# Design review: an antibody Fv against FDXACB1

The target comes from human ferredoxin-fold anticodon-binding domain-containing protein 1 (FDXACB1): LYPPCYVHDVSFWIDQKKGFDELEFHTVARAVSQDTIISIQFLSRFQHPKTQQVSLCYRLTYQTCDKALTQQQVASMQSQFRKEIQQHLYVIPR

The starting Fv is: VH: QVQLVQSGAEVKKPGATVKISCKVSGYTFDDYYMHWVQQAPGKGLEWMGRVDPTDGRTKYDPKFQGRVTITADTSTDTAYMELSSLRSEDTAVYYCARDYYPDMYVWRYFDYWGQGTLVTVSS VL: DIVMTQSPDSLAVSLGERATINCKSSQSVLKDSDNKNYLAWYQQKPGQPPKLLIYYASTRESGVPDRFSGSGSGTDFTLTISSLQAEDVAVYYCQQYYGHPTFGQGTKLEQL

This is the structural model for those sequences.
């Protein structure tokens, strides 16, 4: 049986004026996880009816082919990823 | 009425630096990225980079990275593009262009352009 | 970089006839999140800056005549001028904005 697969969703508010850089989002994911994130799937877009703020949600799948990931390792990568996108992409994690 | 007015044509020698200005009017300068585009004679359009006037953050095409500096001065509503270590192949018309943000993504199309500035590099 | 390739490099069309310009991208410019194609078309006449004609592959910019239309999706796009006018003689460029902007090499449209 191959190594376990972990799925975590990330959602965040974007700054529509500054713009969301989706390609950079993928780049940050690969860098932070050292390519352990094997899938990044857009799930949904939500526009708040009062404020008109937009949030996006993506599903991240973590897996390796050569060693078992632990839940703690994945949680650390997910936490770092949320921090890095806030720093680099004008987003606010939810 | 949106206007982007660029500084006049320049003649430079190889190895020199050129700095082109782009003064805007008719809109809030801080609200839009400002881009610079090169068009060599008889050639197509090539994106050089952009600046966010609010904080000075830039992105550059790798072809120009290290030689180009794009800045914005919000006190005068003027953007600048500086290209150093000029070579003969840098002879081109340079345009400033405003992007327009009808959606949530950072990369956009250009709705207003400056009139262009010819830079000639010759020995 | 997303490479944009136009065809033909030049064409000559009689007044009142249909002109068709193609643009192909090296990868898809359709975003999954909003199902829009991040492609624009510009017209450039001699001594002038480019003028925006079409964005999102098929949406006409304000003030652009109805004879200009864009179509296509993903990697293959077409600009069509349904009935050529003398003032349509120009060079036409496609541009993607899925990532940092890149332009096609241009298509020169001449009056036959």
């Amino acid at each position: 049986l191959y190594p376990p697969c972990y799925v975590h969703d990330v959602s965040f508010w974007i700054d529509q004026k500054k713009g969301f850089d989706e390609l950079e989002f993928h780049t940050v994911a690969r860098a932070v996880s050292q390519d352990t994130i094997i899938s990044i799937q857009f799930l949904s877009r939500f526009q708040h009816p009062k404020t008109q703020q937009v949030s996006l949600c993506y599903r991240l799948t973590y897996q390796t082919c050569d060693k078992a990931l632990t839940q703690q390792q994945v949680a650390s990568m997910q936490s770092q990823f949320r921090k890095e996108i806030q720093q680099h992409l004008y987003v606010i994690p939810r | 009425q949106v206007q982007l007015v660029q500084s006049g044509a320049e003649v430079k020698k190889p190895g020199a630096t050129v700095k082109i200005s782009c003064k805007v009017s008719g809109y809030t300068f801080d609200d839009y990225y400002m881009h610079w585009v090169q068009q060599a004679p008889g050639k197509g359009l090539e994106w050089m980079g952009r600046v966010d006037p609010t904080d000075g953050r830039t992105k550059y095409d790798p072809k120009f990275q290290g030689r180009v500096t794009i800045t914005a001065d919000t006190s005068t509503d003027t953007a600048y593009m500086e290209l150093s270590s000029l070579r003969s192949e840098d002879t081109a018309v340079y345009y400033c262009a405003r992007d327009y943000y009808p959606d949530m993504y950072v990369w956009r199309y250009f709705d207003y352009w400056g009139q262009g500035t010819l830079v000639t590099v010759s020995s | 970089d997303i490479v944009m390739t136009q065809s033909p490099d030049s064409l000559a069309v009689s007044l009142g006839e249909r002109a068709t310009i193609n643009c192909k991208s090296s990868q898809s410019v359709l975003k999954d999140s909003d199902n829009k194609n991040y492609l624009a078309w510009y017209q450039q006449k001699p001594g002038q800056p480019p003028k925006l004609l079409i964005y999102y592959a098929s949406t006409r910019e304000s003030g652009v005549p109805d004879r200009f239309s864009g179509s296509g999706s993903g990697t293959d796009f077409t600009l069509t001028i349904s009935s050529l006018q003398a003032e349509d003689v120009a060079v036409y460029y496609c541009q993607q904005y899925y990532g940092h902007p890149t332009f096609g090499q241009g298509t020169k449209l001449e009056q036959l």

All structures and binding outcomes here are computed, and none is measured. Binder residues carry the prefix H: or L: for the heavy or light chain, and target residues carry none. Numbering is sequential along each chain.

The site centers on the target loop from Q16 to D21. At the start, CDR-H1 and CDR-H2 meet its lysines, K17 and K18, and nearby Y90. CDR-H3 lies along F20 and reaches strand residues I14, R45 and L56. The light chain meets helical E22 and L23 and strand residue F42. Each mutant is built on, and compared with, the best design so far, called the template.

## 1. Position H:31 in CDR-H1

Predicted affinity for D to Q at position H:31 is severely compromised. In the template, H:D31 forms a salt bridge with K17, which neutral glutamine cannot make. Loss of that charge pair is a plausible cause, although the mutant cannot be placed reliably on the target. Aspartate stays.

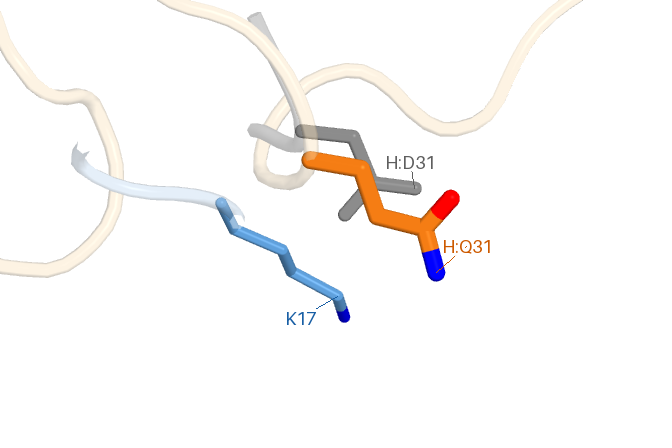
D to Q at position H:31 beside K17, with the old side chain gray, the new one orange and target residues blue. Each close-up shows one of several predicted models, with close polar atoms joined by dashes; the text follows the consensus of the predictions, so the two can differ.

## 2. Position H:101 in CDR-H3

In the modelled complex, the mutant with Y to T at position H:101 binds less favorably than the template. The tyrosine rests against K17, and the shorter threonine may not reach it. The mutant's placement is too uncertain to confirm this, and tyrosine is retained.

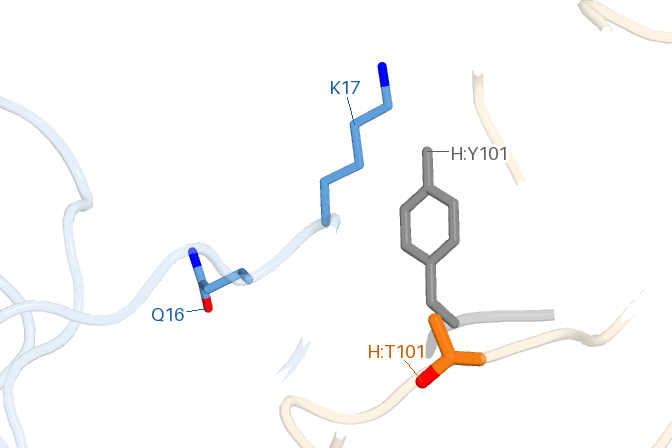
Y to T at position H:101, with target Q16 and K17.

## 3. Position L:33 in CDR-L1

With S to V at position L:33, the binder is predicted to hold the target about as firmly. Both side chains lie against F42. Elsewhere, added packing at K17 and Y90 accompanies the loss of the H:K59 salt bridge to D21 and the H:Y105 contact with F20. The template is unchanged.

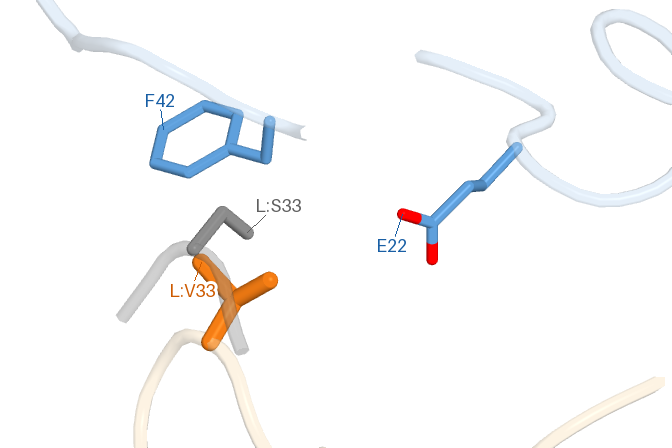
S to V at position L:33, with target E22 and F42.

## 4. Position L:33 in CDR-L1

Predicted affinity for S to P at position L:33 is improved. Proline contacts F42, as serine and valine do, so the contacts alone do not explain the gain. Its ring restricts the backbone and may hold the loop in a shape suited to this surface. The mutant becomes the template.

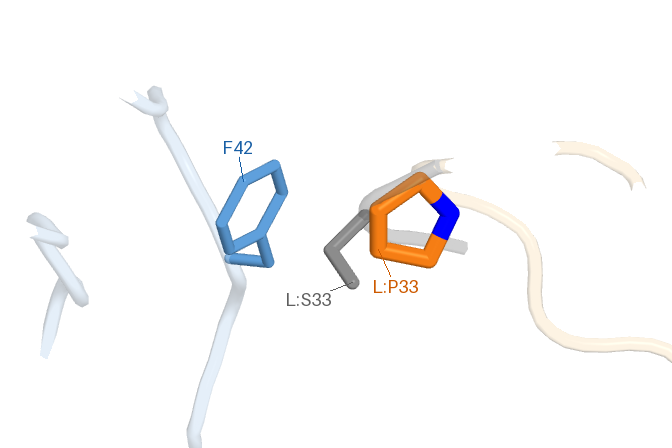
S to P at position L:33, with target F42.

## 5. Position H:54 in CDR-H2

The mutant with T to W at position H:54 is computed to bind far less favorably than the template. Threonine hydrogen-bonds to K18, while the mutant yields no dependable model of the complex. Tryptophan has no side-chain oxygen to accept that bond, and its bulk may crowd the lysine. The substitution is dropped.

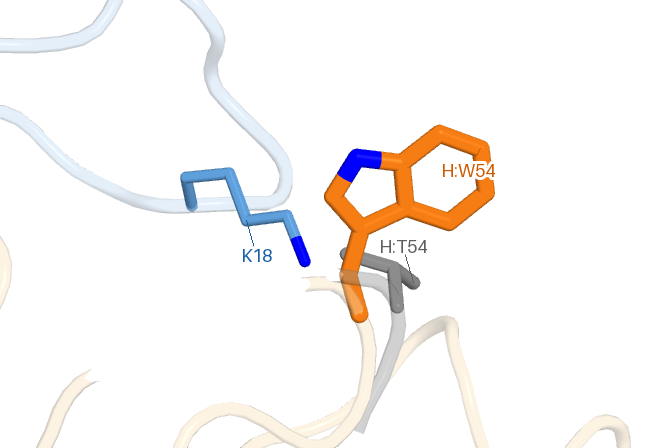
T to W at position H:54, with target K18.

## 6. Position L:98 in CDR-L3

With Y to H at position L:98, the binder is expected to hold the target much less firmly. The tyrosine covers L23 on the helix, and a smaller, more polar histidine is probably a poorer partner for leucine. The mutant's own contacts are unresolved. Tyrosine stays.

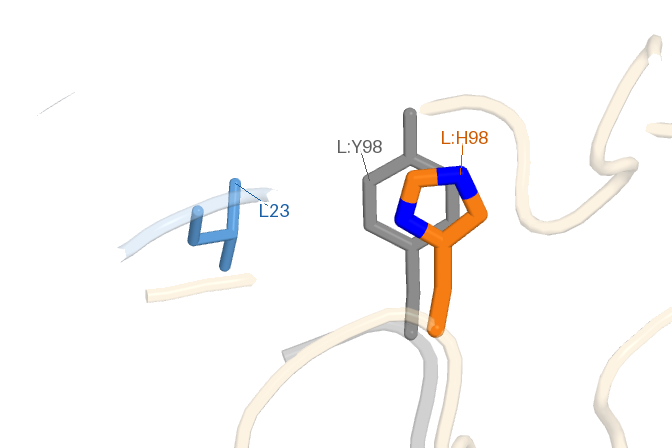
Y to H at position L:98, with target L23.

## 7. Position H:104 in CDR-H3

Computed affinity for M to W at position H:104 is compromised. Methionine fits against I14 and L56 and shares a backbone hydrogen bond with F20. Tryptophan keeps that bond and the L56 contact but packs against F20 in place of I14.

The H:D31 salt bridge to K17 and the H:T54 bond to K18 also give way to other contacts with K17. This suggests that the rigid indole fits only by disturbing the rest of the heavy-chain interface. Methionine is retained.

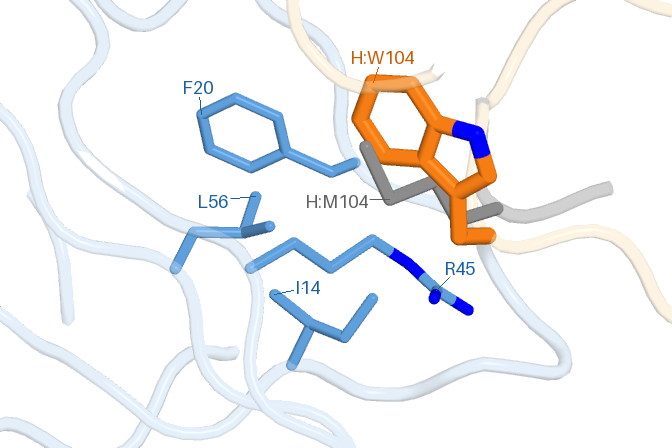
M to W at position H:104, with target I14, F20, R45 and L56.

## 8. Position H:54 in CDR-H2

In the modelled complex, the mutant with T to Q at position H:54 binds about as favorably as the template. Glutamine takes over the hydrogen bond to K18, apparently an even exchange of neutral polar groups. H:M104 also gains contact with R45, without evident benefit. Threonine stays.

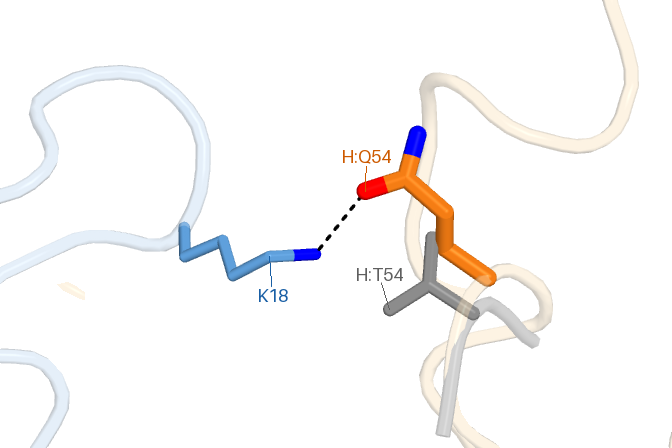
T to Q at position H:54, with target K18.

## 9. Position H:54 in CDR-H2

With T to E at position H:54, the binder is predicted to hold the target more firmly. The hydrogen bond to K18 becomes a salt bridge, while H:D55 gains packing with Y90 and H:Y105 loses it with F20. Glutamine has nearly the same shape and brings no gain, so the negative charge is the likely cause. H:E54 joins L:P33 in the template.

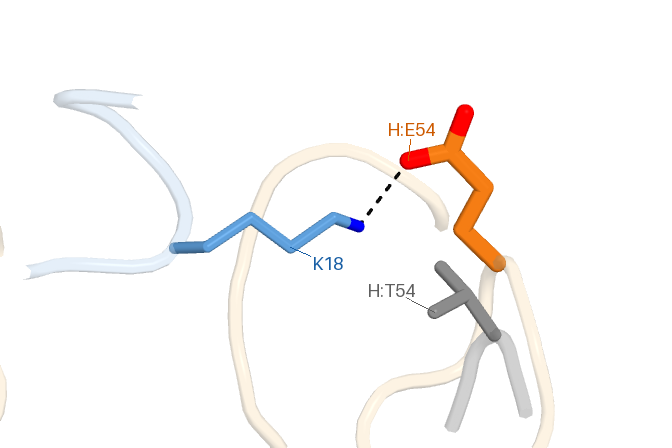
T to E at position H:54, with target K18.

## 10. Position L:31 in CDR-L1

Predicted affinity for K to H at position L:31 is compromised. The lysine only grazes E22 in this template, and histidine makes fuller contact, but the binder shifts on the target. H:D31 loses its salt bridge to K17, and H:R57 comes close to the like-charged K18. These distant costs may outweigh a new salt bridge from H:D55 to K18. The substitution is not kept.

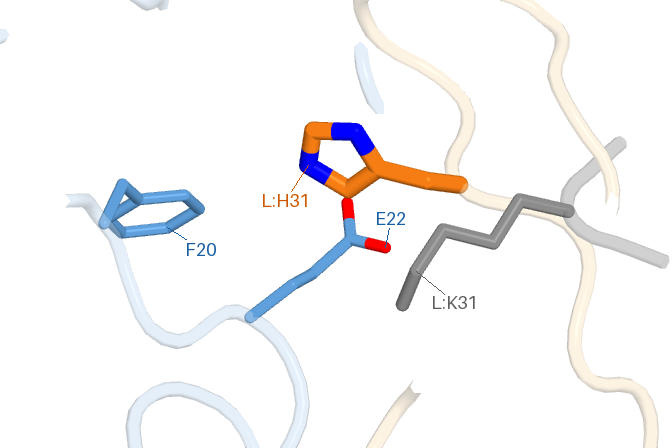
K to H at position L:31, with target F20 and E22.

## 11. Positions H:101 and L:31

The mutant combining Y to E at position H:101 with K to H at position L:31 is computed to bind less favorably than the template. The histidine again lies against E22. Glutamate gives up the tyrosine's packing with K17 and finds no lasting partner, despite its complementary charge. Since the histidine is unfavorable alone, the glutamate's share is unclear. Neither is carried forward.

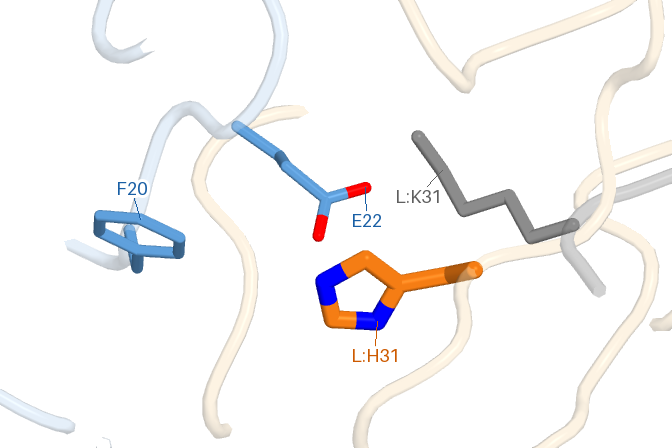
K to H at position L:31, with target F20 and E22.

## 12. Positions L:31 and L:32

With K to Y at position L:31 and D to H at position L:32, the binder is expected to hold the target more firmly. Tyrosine lies across F20 and E22, where lysine only skims E22. Histidine reaches F42, whereas aspartate has no consistent contact.

L:P33 also meets L56 and L:Y98 hydrogen-bonds to E22, although some heavy-chain contacts with K18 and Y90 disappear. Broader coverage of the two phenylalanines plausibly explains the gain, but the credit belongs to the pair. Both enter the template.

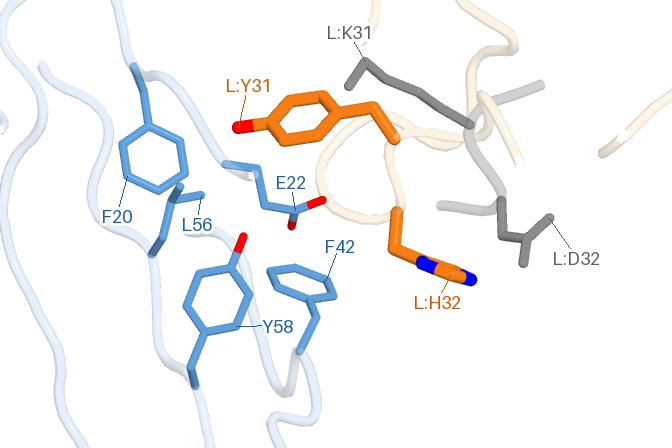
K to Y at position L:31 and D to H at position L:32, with target F20, E22, F42, L56 and Y58.

## 13. Positions H:52 and L:32

Computed affinity for D to M at position H:52 together with H to D at position L:32 is severely compromised. No reliable arrangement of the complex emerges. The light-chain reversion removes the ring that contacts F42. H:D52 has no stable partner in this template, but its charge may still favor the lysine-bearing loop. The two effects cannot be separated, and the template stands.

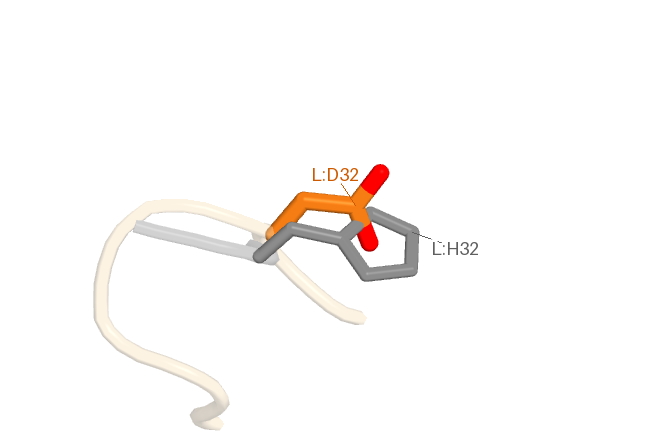
H to D at position L:32, with the old binder overlaid on the new pose.

## 14. Positions H:105 and H:106

In the modelled complex, the mutant with Y to W at position H:105 and V to W at position H:106 binds far less favorably than the template. H:Y105 contacts F20 and bonds to the E22 backbone, whereas its replacement merely brushes K18. H:W106 covers G19, F20 and D21 but lacks the valine's backbone hydrogen bond with F20.

The binder shifts, gaining light-chain contacts with the strands while losing heavy-chain contacts with K17 and I14. Two adjacent indoles may be too bulky for this stretch of CDR-H3. Both are dropped.

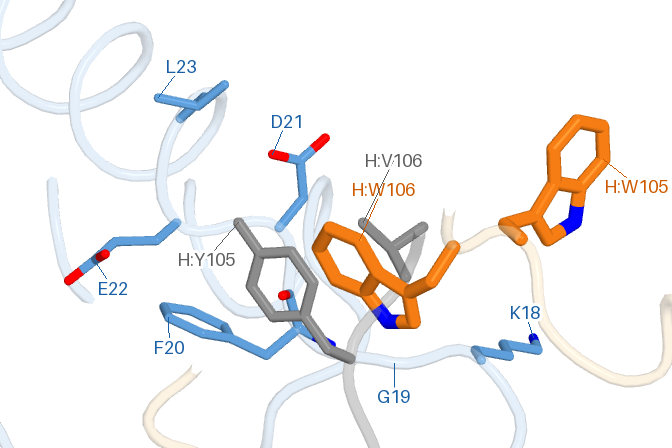
Y to W at position H:105 and V to W at position H:106, with target residues K18 through L23.

## 15. Positions H:105 and H:106

With Y to S at position H:105 and V to Y at position H:106, the binder is predicted to hold the target much more firmly. Serine trades the old tyrosine's contacts for a light touch on K18, G19 and F20. H:Y106 preserves the valine's backbone bond with F20 and extends its packing from F20 and D21 to G19 and Y90.

H:R108 also gains a bond to the K17 backbone, while H:M104 leaves I14. A small residue may give the neighboring ring room to settle, though neither substitution is tested alone. The pair is carried forward.

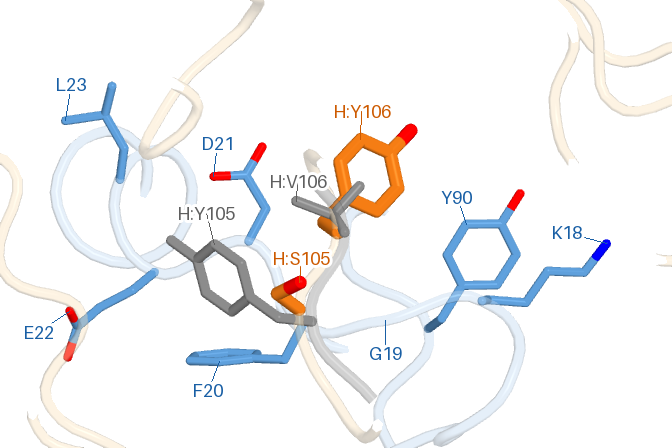
Y to S at position H:105 and V to Y at position H:106, with target residues K18 through L23 and Y90.

## 16. Positions H:101 and H:108

Predicted affinity for Y to Q at position H:101 together with R to D at position H:108 is essentially unaltered. Glutamine exchanges packing against K17 for a hydrogen bond to the K18 backbone. Aspartate loses the arginine's bond to the K17 backbone and finds no replacement. H:M104 regains I14, but other contacts lapse, including the H:Y106 backbone bond. Gains and losses may cancel, and the template is unchanged.

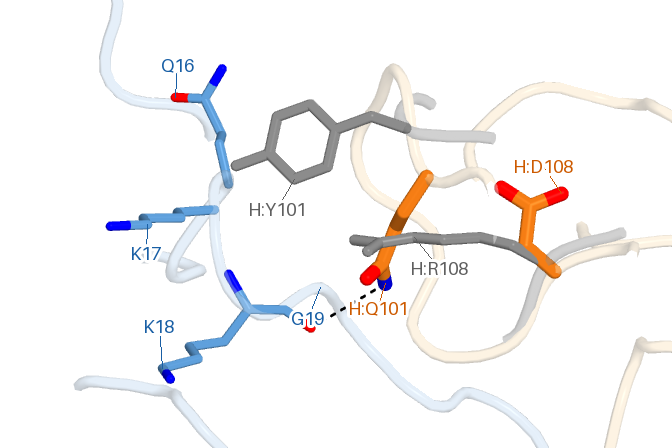
Y to Q at position H:101 and R to D at position H:108, with target residues Q16 through G19.

## 17. Positions H:57 and H:105

The mutant with R to E at position H:57 and S to D at position H:105 is computed to bind far less favorably than the template. There, arginine packs against and hydrogen-bonds to Y90, and serine sits at the edge of K18, G19 and F20. The mutant has no trustworthy placement to compare. Burying an aspartate against the loop could be costly, but this pair alone cannot assign the loss. The template stands.

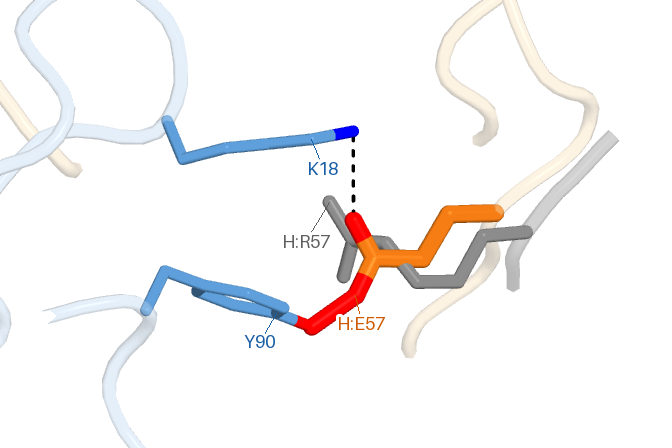
R to E at position H:57, with target K18 and Y90.

## 18. Positions H:57 and H:104

With R to E at position H:57 and M to I at position H:104, the binder is expected to hold the target slightly more firmly. Glutamate keeps the arginine's interactions with Y90 and adds a salt bridge to K18. Isoleucine keeps the backbone bond with F20 and the R45 contact, and also reaches I14, V54 and L56. Next door, H:D103 gains a salt bridge to R45.

Both substitutions are kept, and either may supply the small gain. Since H:E57 is tolerated here, H:D105 is the likelier liability in mutant 17.

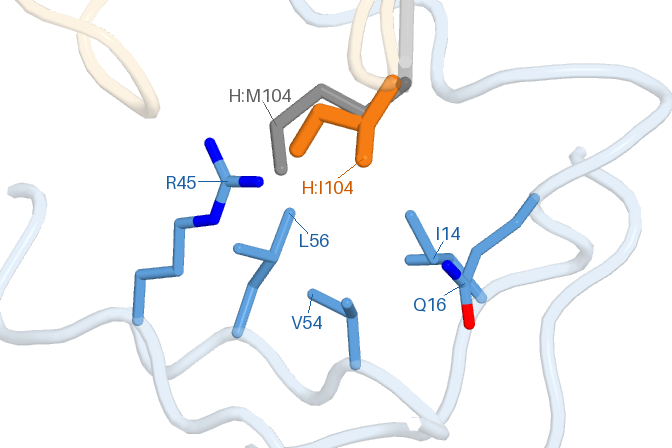
M to I at position H:104, with target I14, Q16, R45, V54 and L56.

## The resulting design

Mutant 18 is the best overall and is predicted to bind far better than the starting Fv. Its substituted residues are H:E54, H:E57, H:I104, H:S105, H:Y106, L:Y31, L:H32 and L:P33, and its interface is modelled with confidence.

Its sequence is: VH: QVQLVQSGAEVKKPGATVKISCKVSGYTFDDYYMHWVQQAPGKGLEWMGRVDPEDGETKYDPKFQGRVTITADTSTDTAYMELSSLRSEDTAVYYCARDYYPDISYWRYFDYWGQGTLVTVSS VL: DIVMTQSPDSLAVSLGERATINCKSSQSVLYHPDNKNYLAWYQQKPGQPPKLLIYYASTRESGVPDRFSGSGSGTDFTLTISSLQAEDVAVYYCQQYYGHPTFGQGTKLEQL

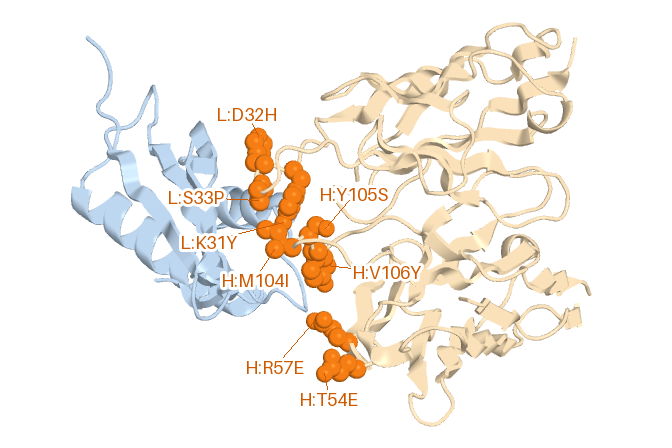
The whole final complex, with the target pale blue, the binder pale orange and side chains that differ from the start as orange spheres.

## What the target wants from a binder

The predictions favor acidic side chains around K17 and K18. In the final model, H:E54 pairs with K17, while H:D52, H:D55 and H:E57 pair with K18. Position H:54 gives the clearest evidence, since glutamate helps where glutamine does not.

In CDR-H3, they favor backbone hydrogen bonds to F20 from H:104 and H:106. An aliphatic residue at H:104 suits the I14, V54 and L56 surface, and a small neutral H:105 beside tyrosine at H:106 gives the largest predicted gain.

On the light chain, the models favor rings: tyrosine at L:31 with histidine at L:32 over F20, E22 and F42, proline at L:33 against F42, and tyrosine at L:98 against L23.

They disfavor tryptophan at H:54, at H:104 or at both H:105 and H:106, along with histidine at L:31 or L:98, glutamine at H:31 and threonine at H:101. Negative charge appears to pay only where it has a partner, and is probably best avoided at H:105.